# Stepwise replacements in a minibinder against a WYL domain-containing protein

The target was a WYL domain-containing protein from Paenibacillaceae.

Target sequence: MKLDRMLGITMELLTRRRVTATELAARFEVSIRTIYRDVDLINQAGIPVASFTGTDGGFELMNGFFLTKQHFSVDDFSVIYNLLKGMKGAMGGQSVLLMQKLSSLQPALLNGGYHDKIVFDMSTSEREKEIVHPLLHPINRPRIIAFSYTSATGTLSQRKVEPIKLYWERGAWYLEGYCLSCQAKRFFRVSSKGYMEGKCRMTRTYIVSRN

Starting binder: DFLLLKLLQVIRALLNALQEGISEKEEEVKEEILELIGKFLSEKKQKKILKAAEKLFKKAIEEGGVDKEDVKEVLKEILEAFKEAEKEKEEEEN

This is the structural model for those sequences.
């Protein structure tokens, strides 16, 4: 039926980058001439189809419309996008790249109305980044880190710690870990602006192999 | 050829809406579809086509887009309405 063939041709063009007149003619059991006439009607209706002549000729939709299904809604993408935007100061270039990838998956994110619901900023100094970034590696591998730690009273100590969790709270980074030196769970404050008056801070971090 | 051109124009309207972001365009697209079919399809068939379009729009919004099976299902529903109209027109002329 002519209507069924038109729908069929349109669906092939939506789902494949390029189809040949020979393929369509064989599929719908009509002449190649009939396929070219059908594509002309599709174009007359305003569905833009590019035609290519020659032995490897065929058809494709102009402007690259293609069908994809995301597991996330536009609202879901918007939340993720705004969080990445707020983390830019702490995460640097990685968050920018992820924002670009999200925008390519959901172009609606380029509309201003989706971006402005959440504003948040994780300011992190360069010194803090030197300590925090190594700890952001995959936590799925057990490891022991070693560092010098200055207590609030100014006592310097060497610590070996199994990292458990990294916190951002009240403008500062904290490391929760099992301290092998103390044989207990401890919290270690990473140096920040809000605690610069004291000497209780993590000054250097080294990763130590585990057996 | 008239019904064929109208079917393709309805398909074009739906495809354009999918590319441009549906939530801002849904009522505009439904109105365009009614302008394309409102003079020659019965009210029942008009409602059937609009419900199919609504199903597609709802999926696109809730799921962040549509795949080829979603589009194919909806376009088949629209095609069936056009095929019914084609049969009725032939019966009236005979």
């Amino acid at each position: 039926m002519k209507l069924d063939r038109m729908l069929g041709i349109t669906m092939e063009l939506l789902t494949r980058r390029r189809v040949t007149a020979t393929e369509l003619a064989a599929r719908f059991e009509v002449s190649i001439r009939t396929i070219y006439r059908d594509v002309d009607l599709i174009n007359q209706a305003g569905i833009p189809v590019a035609s290519f002549t020659g032995t490897d000729g065929g058809f494709e939709l102009m402007n690259g419309f293609f069908l994809t299904k995301q597991h996330f809604s536009v609202d879901d993408f918007s939340v993720i996008y705004n969080l990445l935007k707020g983390m830019k100061g702490a995460m640097g270039g990685q968050s920018v790249l992820l924002m670009q990838k999200l925008s390519s998956l959901q172009p609606a994110l380029l509309n201003g109305g989706y971006h402005d619901k959440i504003v948040f900023d994780m300011s992190t100094s360069e010194r803090e980044k030197e300590i925090v970034h190594p700890l952001l590696h995959p936590i799925n591998r057990p490891r022991i880190i070693a560092f010098s730690y200055t207590s609030a009273t100014g006592t310097l100590s060497q610590r070996k710690v199994e990292p458990i969790k990294l916190y951002w709270e009240r403008g500062a980074w904290y490391l929760e870990g099992y301290c092998l030196s103390c044989q207990a769970k401890r919290f270690f404050r990473v140096s920040s602006k809000g605690y610069m008056e004291g000497k209780c801070r993590m000054t250097r971090t080294y990763i130590v192999s585990r057996n | 050829d008239f019904l064929l051109l109208k079917l393709l124009q309805v398909i074009r309207a739906l495809l354009n809406a999918l590319q441009e972001g549906i939530s801002e365009k849904e009522e505009e697209v439904k109105e365009e579809i009614l302008e394309l079919i409102g003079k020659f399809l019965s009210e029942k068939k008009q409602k059937k086509i609009l419900k199919a379009a609504e199903k597609l729009f709802k999926k696109a919004i809730e799921e962040g887009g549509v795949d080829k099976e979603d589009v194919k299902e909806v376009l088949k529903e629209i095609l069936e309405a056009f095929k019914e109209a084609e049969k009725e027109k032939e019966e009236e002329e005979n």

All structures and binding effects below were computed, and none was tested experimentally.

## Step 1: L8Y, E63Q and L75W

Engineered into the starting design, L8Y, E63Q and L75W loosened predicted binding. Binder Leu8 had nestled among target Met6, Leu41, Ile42 and Ala45, Glu63 had paired with target Lys69, and Leu75 had touched target Leu7. The variant could not be placed reliably. Crowding by the aromatic rings or the lost charge may have contributed.

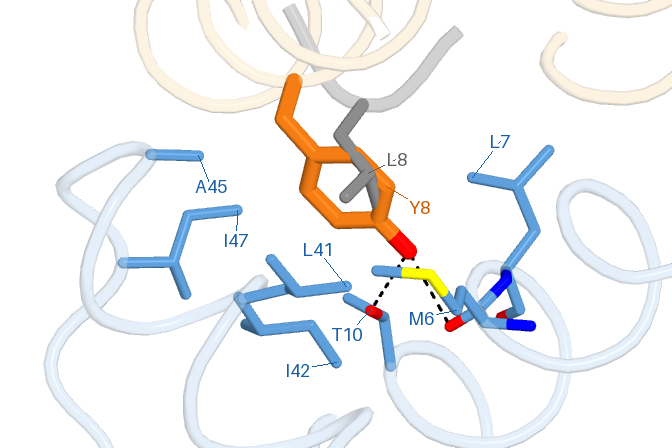
L8Y near target Met6, Leu41, Ile42 and Ala45, with the old side chain gray, the new one orange and target residues blue. Each close-up shows one of several predicted models, with close polar atoms joined by dashes; only those that persist from model to model count as bonds in the text.

## Step 2: R12T, I61Q and V66E

In the R12T, I61Q, V66E variant, modeled recognition of the target was poorer. Binder Arg12 had hydrogen-bonded to the backbone of target Ala45 and lain against Gly46 and Ile47, which a short threonine might struggle to reach. The other replacements made hydrophobic positions polar. Without a dependable modeled complex, the cause stayed open.

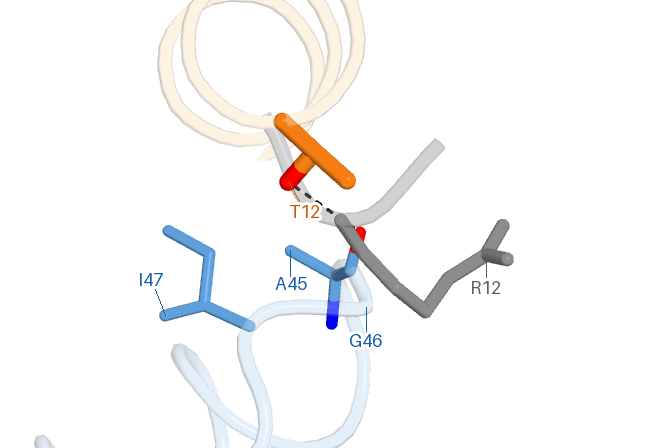
R12T beside target Ala45, Gly46 and Ile47.

## Step 3: D1E, L8N and S23M

According to the model, D1E, L8N and S23M likely diminished binding. Binder Asn8 kept target Ile42 and Ala45 but lost Met6 and Leu41, suggesting that a small amide filled this hydrophobic patch poorly. Binder Glu1 also lost the salt bridge to target Lys2, while position 23 stayed out of contact.

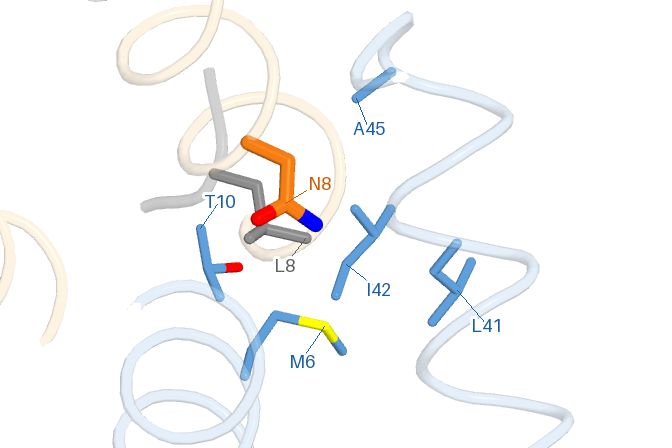
L8N among target Met6, Leu41, Ile42 and Ala45.

## Step 4: L7M

For the L7M variant, predicted affinity held steady. Methionine, similarly hydrophobic, rested against target Leu3 as leucine had. Elsewhere, binder Leu75 reached target Met11, while the salt bridge to target Lys2 and a backbone hydrogen bond to target Thr68 disappeared. The starting design remained the incumbent, the best so far.

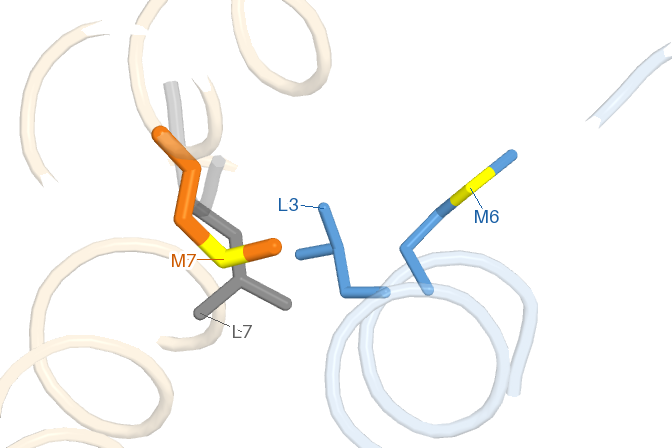
L7M near target Leu3 and Met6.

## Step 5: V71T, K76E and L79K

Here is what V71T, K76E and L79K did: they left computed affinity about unchanged and were not adopted. Binder Thr71 kept target Leu67 but lost Met11, and Glu76 settled against target Leu7. Binder Lys79 retained leucine's contacts with target Leu3, Asp4 and Leu7 and added a salt bridge to Asp4. Its long hydrocarbon stem apparently stood in for leucine.

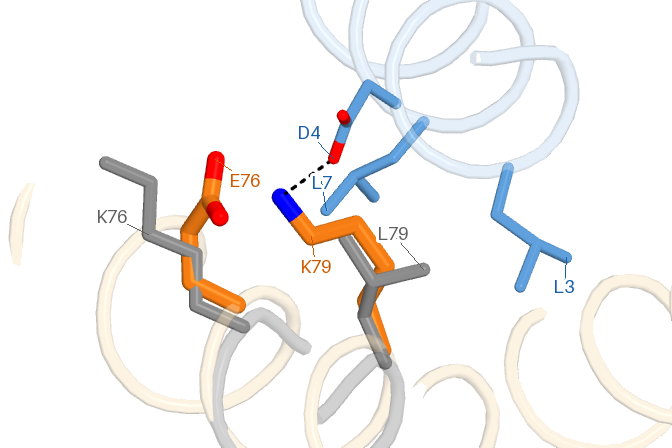
L79K and K76E facing target Leu3, Asp4 and Leu7.

## Step 6: I61V, E63H and K72Q

Built into the incumbent, I61V, E63H and K72Q preserved predicted binding, so the incumbent stayed. Binder His63 gave up the salt bridge to target Lys69, suggesting that this pairing was dispensable. Binder Gln72 touched target Met11 as lysine had, and Val61 lost only a glancing contact.

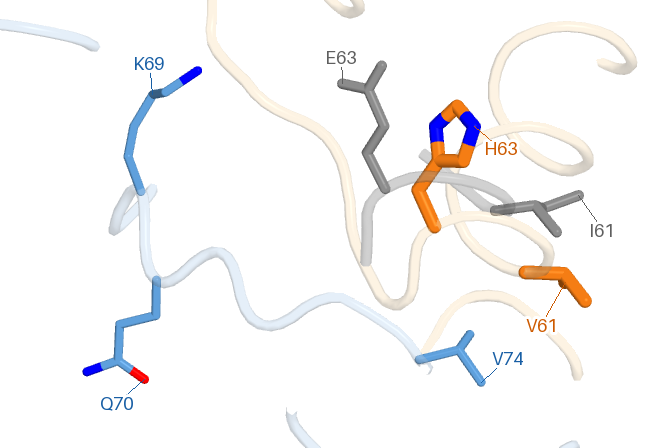
E63H and I61V near target Lys69, Gln70 and Val74.

## Step 7: L4P, I49V and L75F

In the L4P, I49V, L75F variant, predicted recognition was far better, and it became the incumbent. Binder Phe75 spanned target Leu7 and Met11, where leucine had reached only Leu7, so the ring plausibly covered this hydrophobic surface more fully. Binder Pro4 kept target Lys2 and Leu3 but released Met6. Proline is often accommodated in a helix's first turn. Binder Val49 made no lasting contact, and no replacement could be credited alone.

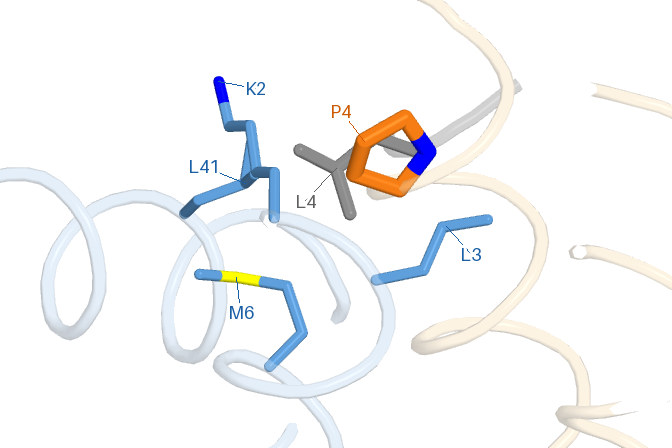
L4P near target Lys2, Leu3 and Met6.

## Step 8: L3A

The model indicated that L3A likely had little effect on binding, and it was not kept. Binder Leu3 had only grazed the target's own Leu3, and alanine did likewise, so the larger side chain apparently contributed little.

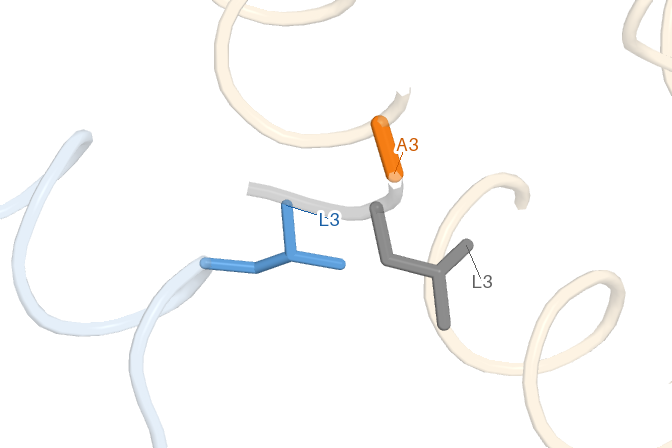
Binder L3A beside target Leu3.

## Step 9: L8Y, D67I and F82L

For the L8Y, D67I, F82L variant, predicted affinity declined sharply. No reliable binding arrangement emerged, as with Tyr8 in step 1. Binder Asp67 and Phe82 had made little or no target contact, so suspicion fell on tyrosine overfilling the patch around target Met6 and Ile42, although effects on the binder's fold remained possible.

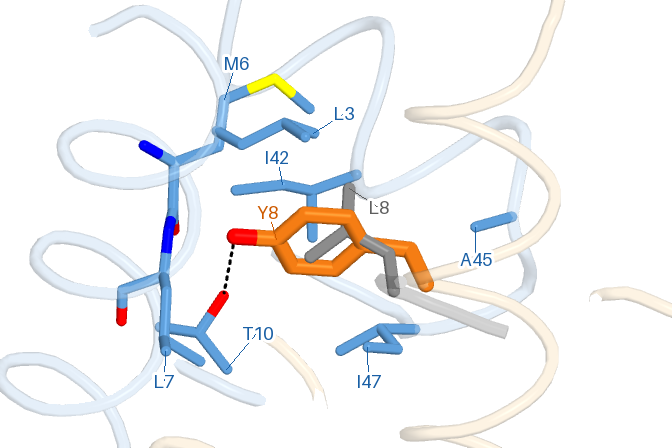
L8Y among target Met6, Ile42, Ala45 and Ile47.

## Step 10: I11R, K68L and K76R

Together, I11R, K68L and K76R greatly lowered computed affinity. The model could not seat this variant with confidence. Binder Ile11 had lightly touched target Leu7, Thr10 and Ile47, a largely nonpolar setting that may have resisted arginine's charge. Changes to binder Lys68, against target Thr15, and Lys76, near target Leu7, could also have mattered.

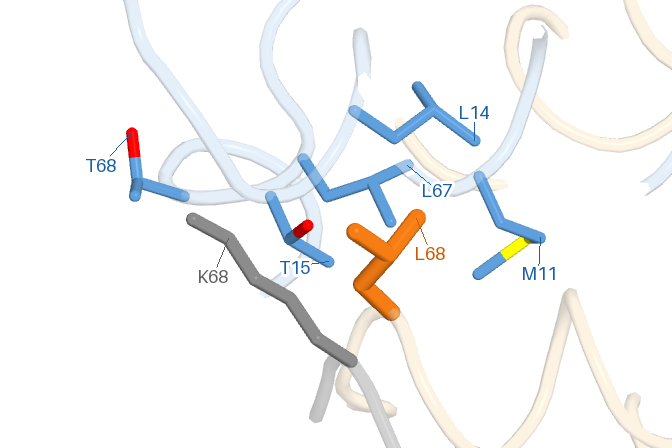
K68L near target Met11 and Thr15, with the variant laid onto the earlier design's pose.

## Step 11: L5A, K76W and L79R

Introduced into the incumbent, L5A, K76W and L79R greatly loosened predicted binding. Binder Leu5 had covered target Leu41, Gln44 and Ala45, whereas alanine merely brushed Ala45. Binder Arg79 paired with target Asp4 but, unlike the earlier lysine, lost target Leu3. Binder Trp76 only skimmed target Leu7. The new salt bridge apparently could not offset the lost hydrophobic packing.

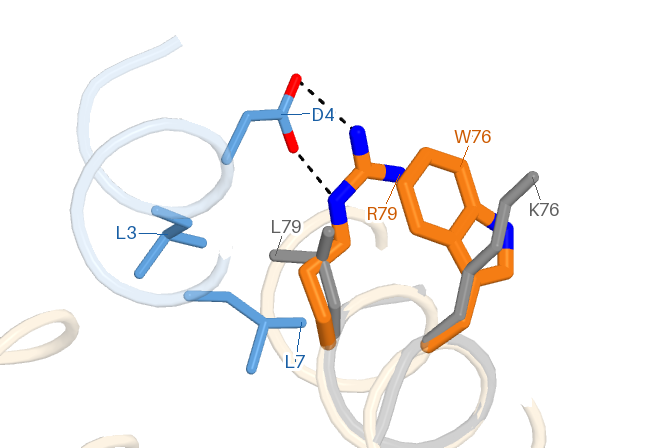
L79R and K76W facing target Leu3, Asp4 and Leu7, with the old binder laid onto the new pose.

## Step 12: R12G, Q19R and K83A

With R12G, Q19R and K83A, modeled recognition was poorer. Binder Gly12 lost nearly all of arginine's contact with target Ala45 through Ile47, and glycine may also have weakened the helix. Binder Ala83 lost the salt bridge to target Asp4. Binder Arg19 lay against target Gly64 and Phe65 but lacked glutamine's hydrogen bond to the Gly64 backbone.

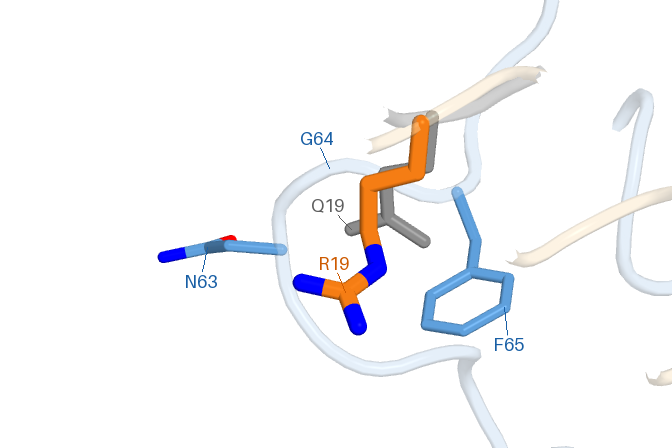
Q19R beside target Gly64 and Phe65, with the old binder laid onto the new pose.

## Step 13: R12T, K68G and F82V

From what the model said, R12T, K68G and F82V likely diminished binding severely. As with Thr12 in step 2, the binder's placement was uncertain. All these replacements shortened side chains, plausibly withdrawing support from target Gly46, Ile47 and Thr15 and from the binder's own helices.

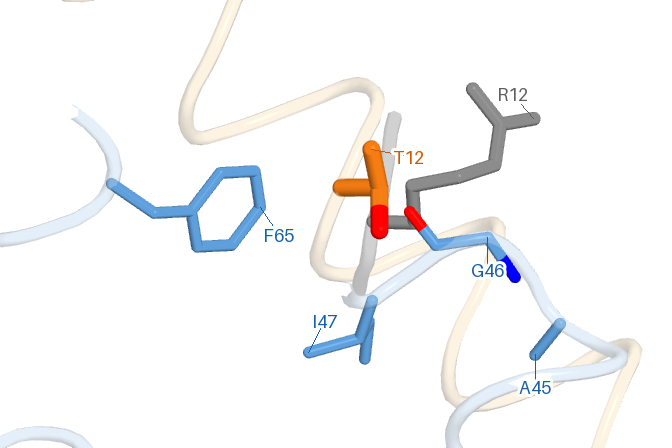
R12T near target Ala45, Gly46 and Ile47, with the variant laid onto the earlier design's pose.

## Step 14: K68Y

For the K68Y variant, expected affinity held steady, leaving the incumbent in place. Tyrosine kept lysine's contact with target Thr15 and extended to Met11. The site evidently had room for a ring, but the added contact brought no clear benefit.

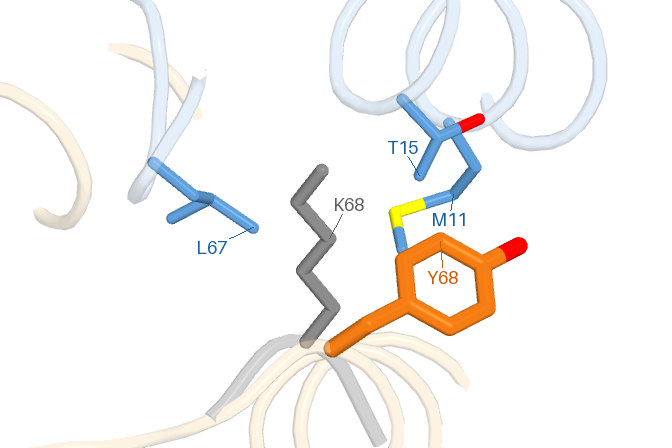
K68Y against target Met11 and Thr15, with the old binder laid onto the new pose.

## Step 15: R12Q

As for R12Q, it kept predicted affinity about unchanged and was not carried forward. Glutamine lost the hydrogen bond to target Ala45 but still lay against Gly46 and Ile47. Alongside the threonine and glycine variants, this suggested that reach mattered more than charge, although new backbone hydrogen bonds to target Ser73 and Val74 may have compensated.

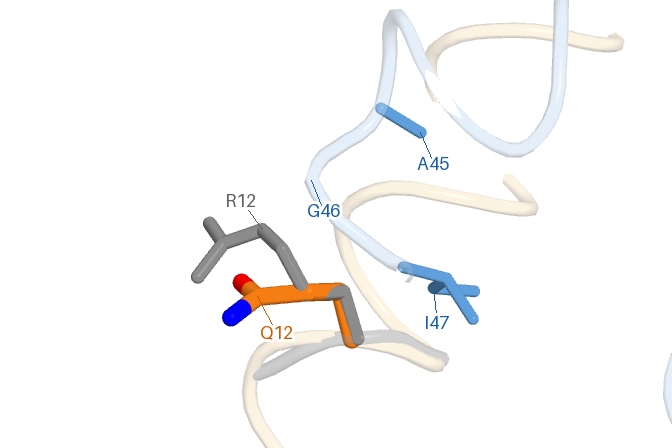
R12Q beside target Ala45, Gly46 and Ile47, with the old binder laid onto the new pose.

## Step 16: K89L

Engineered into the incumbent, K89L tightened predicted binding, making this variant the new incumbent. Neither lysine nor leucine touched the target consistently, so contacts did not explain the gain. An indirect effect on the binder's last helix was conceivable.

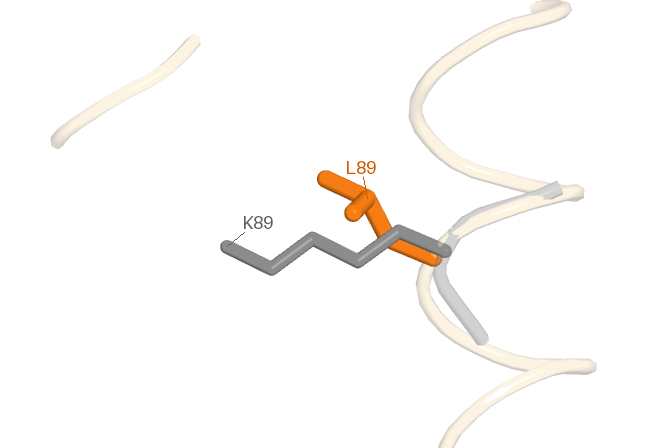
K89L, with the old binder laid onto the new pose and no target residue close enough to draw.

## Step 17: E20N

In the E20N variant, computed recognition was intact, and the incumbent stayed. Neither side chain engaged the target steadily. Binder Glu63 gained backbone hydrogen bonds to target Gln70 and His71, without evident advantage.

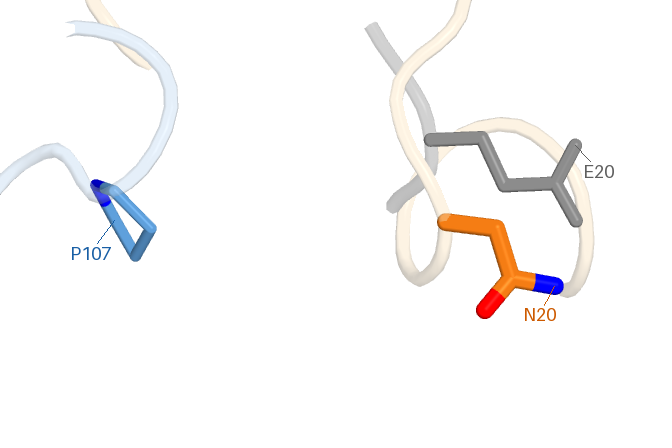
E20N with target Pro107.

## Step 18: E20N, I22A and V71L

By the model's account, E20N, I22A and V71L likely had little effect on binding, and they were not adopted. Binder positions 20 and 22 stayed out of contact. The binder shifted, with Leu71 keeping target Met11 while trading Leu67 for Phe66, which binder Leu18 and Gln19 also reached. Exchanging hydrophobic partners apparently came out even.

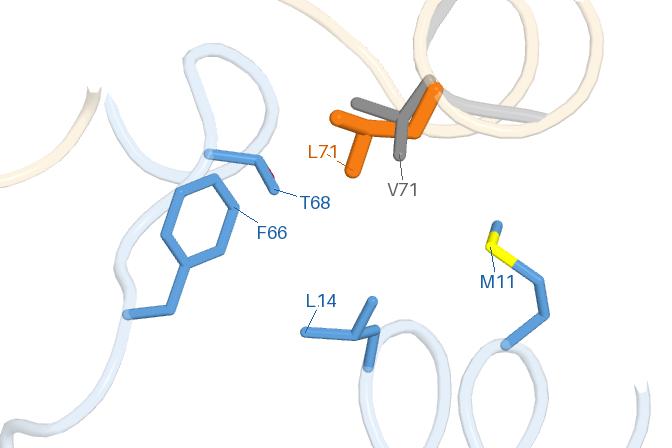
V71L near target Met11 and Phe66, with the old binder laid onto the new pose.

## The resulting design

The best design came from step 16 and carried L4P, I49V, L75F and K89L. It was predicted to bind far better than the start, with a confidently modeled interface.

Final binder: DFLPLKLLQVIRALLNALQEGISEKEEEVKEEILELIGKFLSEKKQKKVLKAAEKLFKKAIEEGGVDKEDVKEVFKEILEAFKEAEKELEEEEN

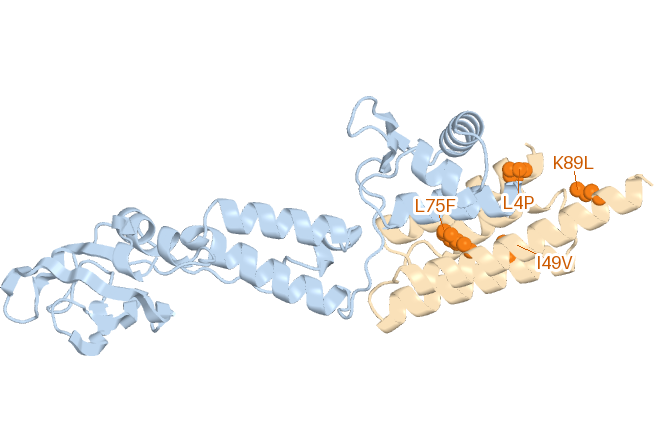
The whole final complex, target pale blue and binder pale orange, with side chains differing from the start as orange spheres.

## What the target wants

The predictions favored hydrophobic coverage from the binder's first and fourth helices. On the first, they favored Leu5 and Leu8 against target Leu41 and Ala45, with Leu8 also reaching Met6 and Ile42. Position 12 suited a long side chain, arginine or glutamine, against target Gly46 and Ile47. Binder Leu15, never varied, covered target Leu14 and Phe65.

On the fourth helix, the favored design placed Phe75, introduced alongside Pro4 and Val49, across target Leu7 and Met11. Position 79 accepted leucine or lysine spanning target Leu3, Asp4 and Leu7, while position 71 tolerated valine, threonine or leucine. Binder Asp1 and Lys83 complemented target Lys2 and Asp4, and Leu89 helped without direct contact.

The predictions argued against tyrosine or asparagine at binder position 8, threonine or glycine at 12, arginine at 11 or 79, and alanine at 5 or 83. Each warning came from combined replacements, so none was established individually.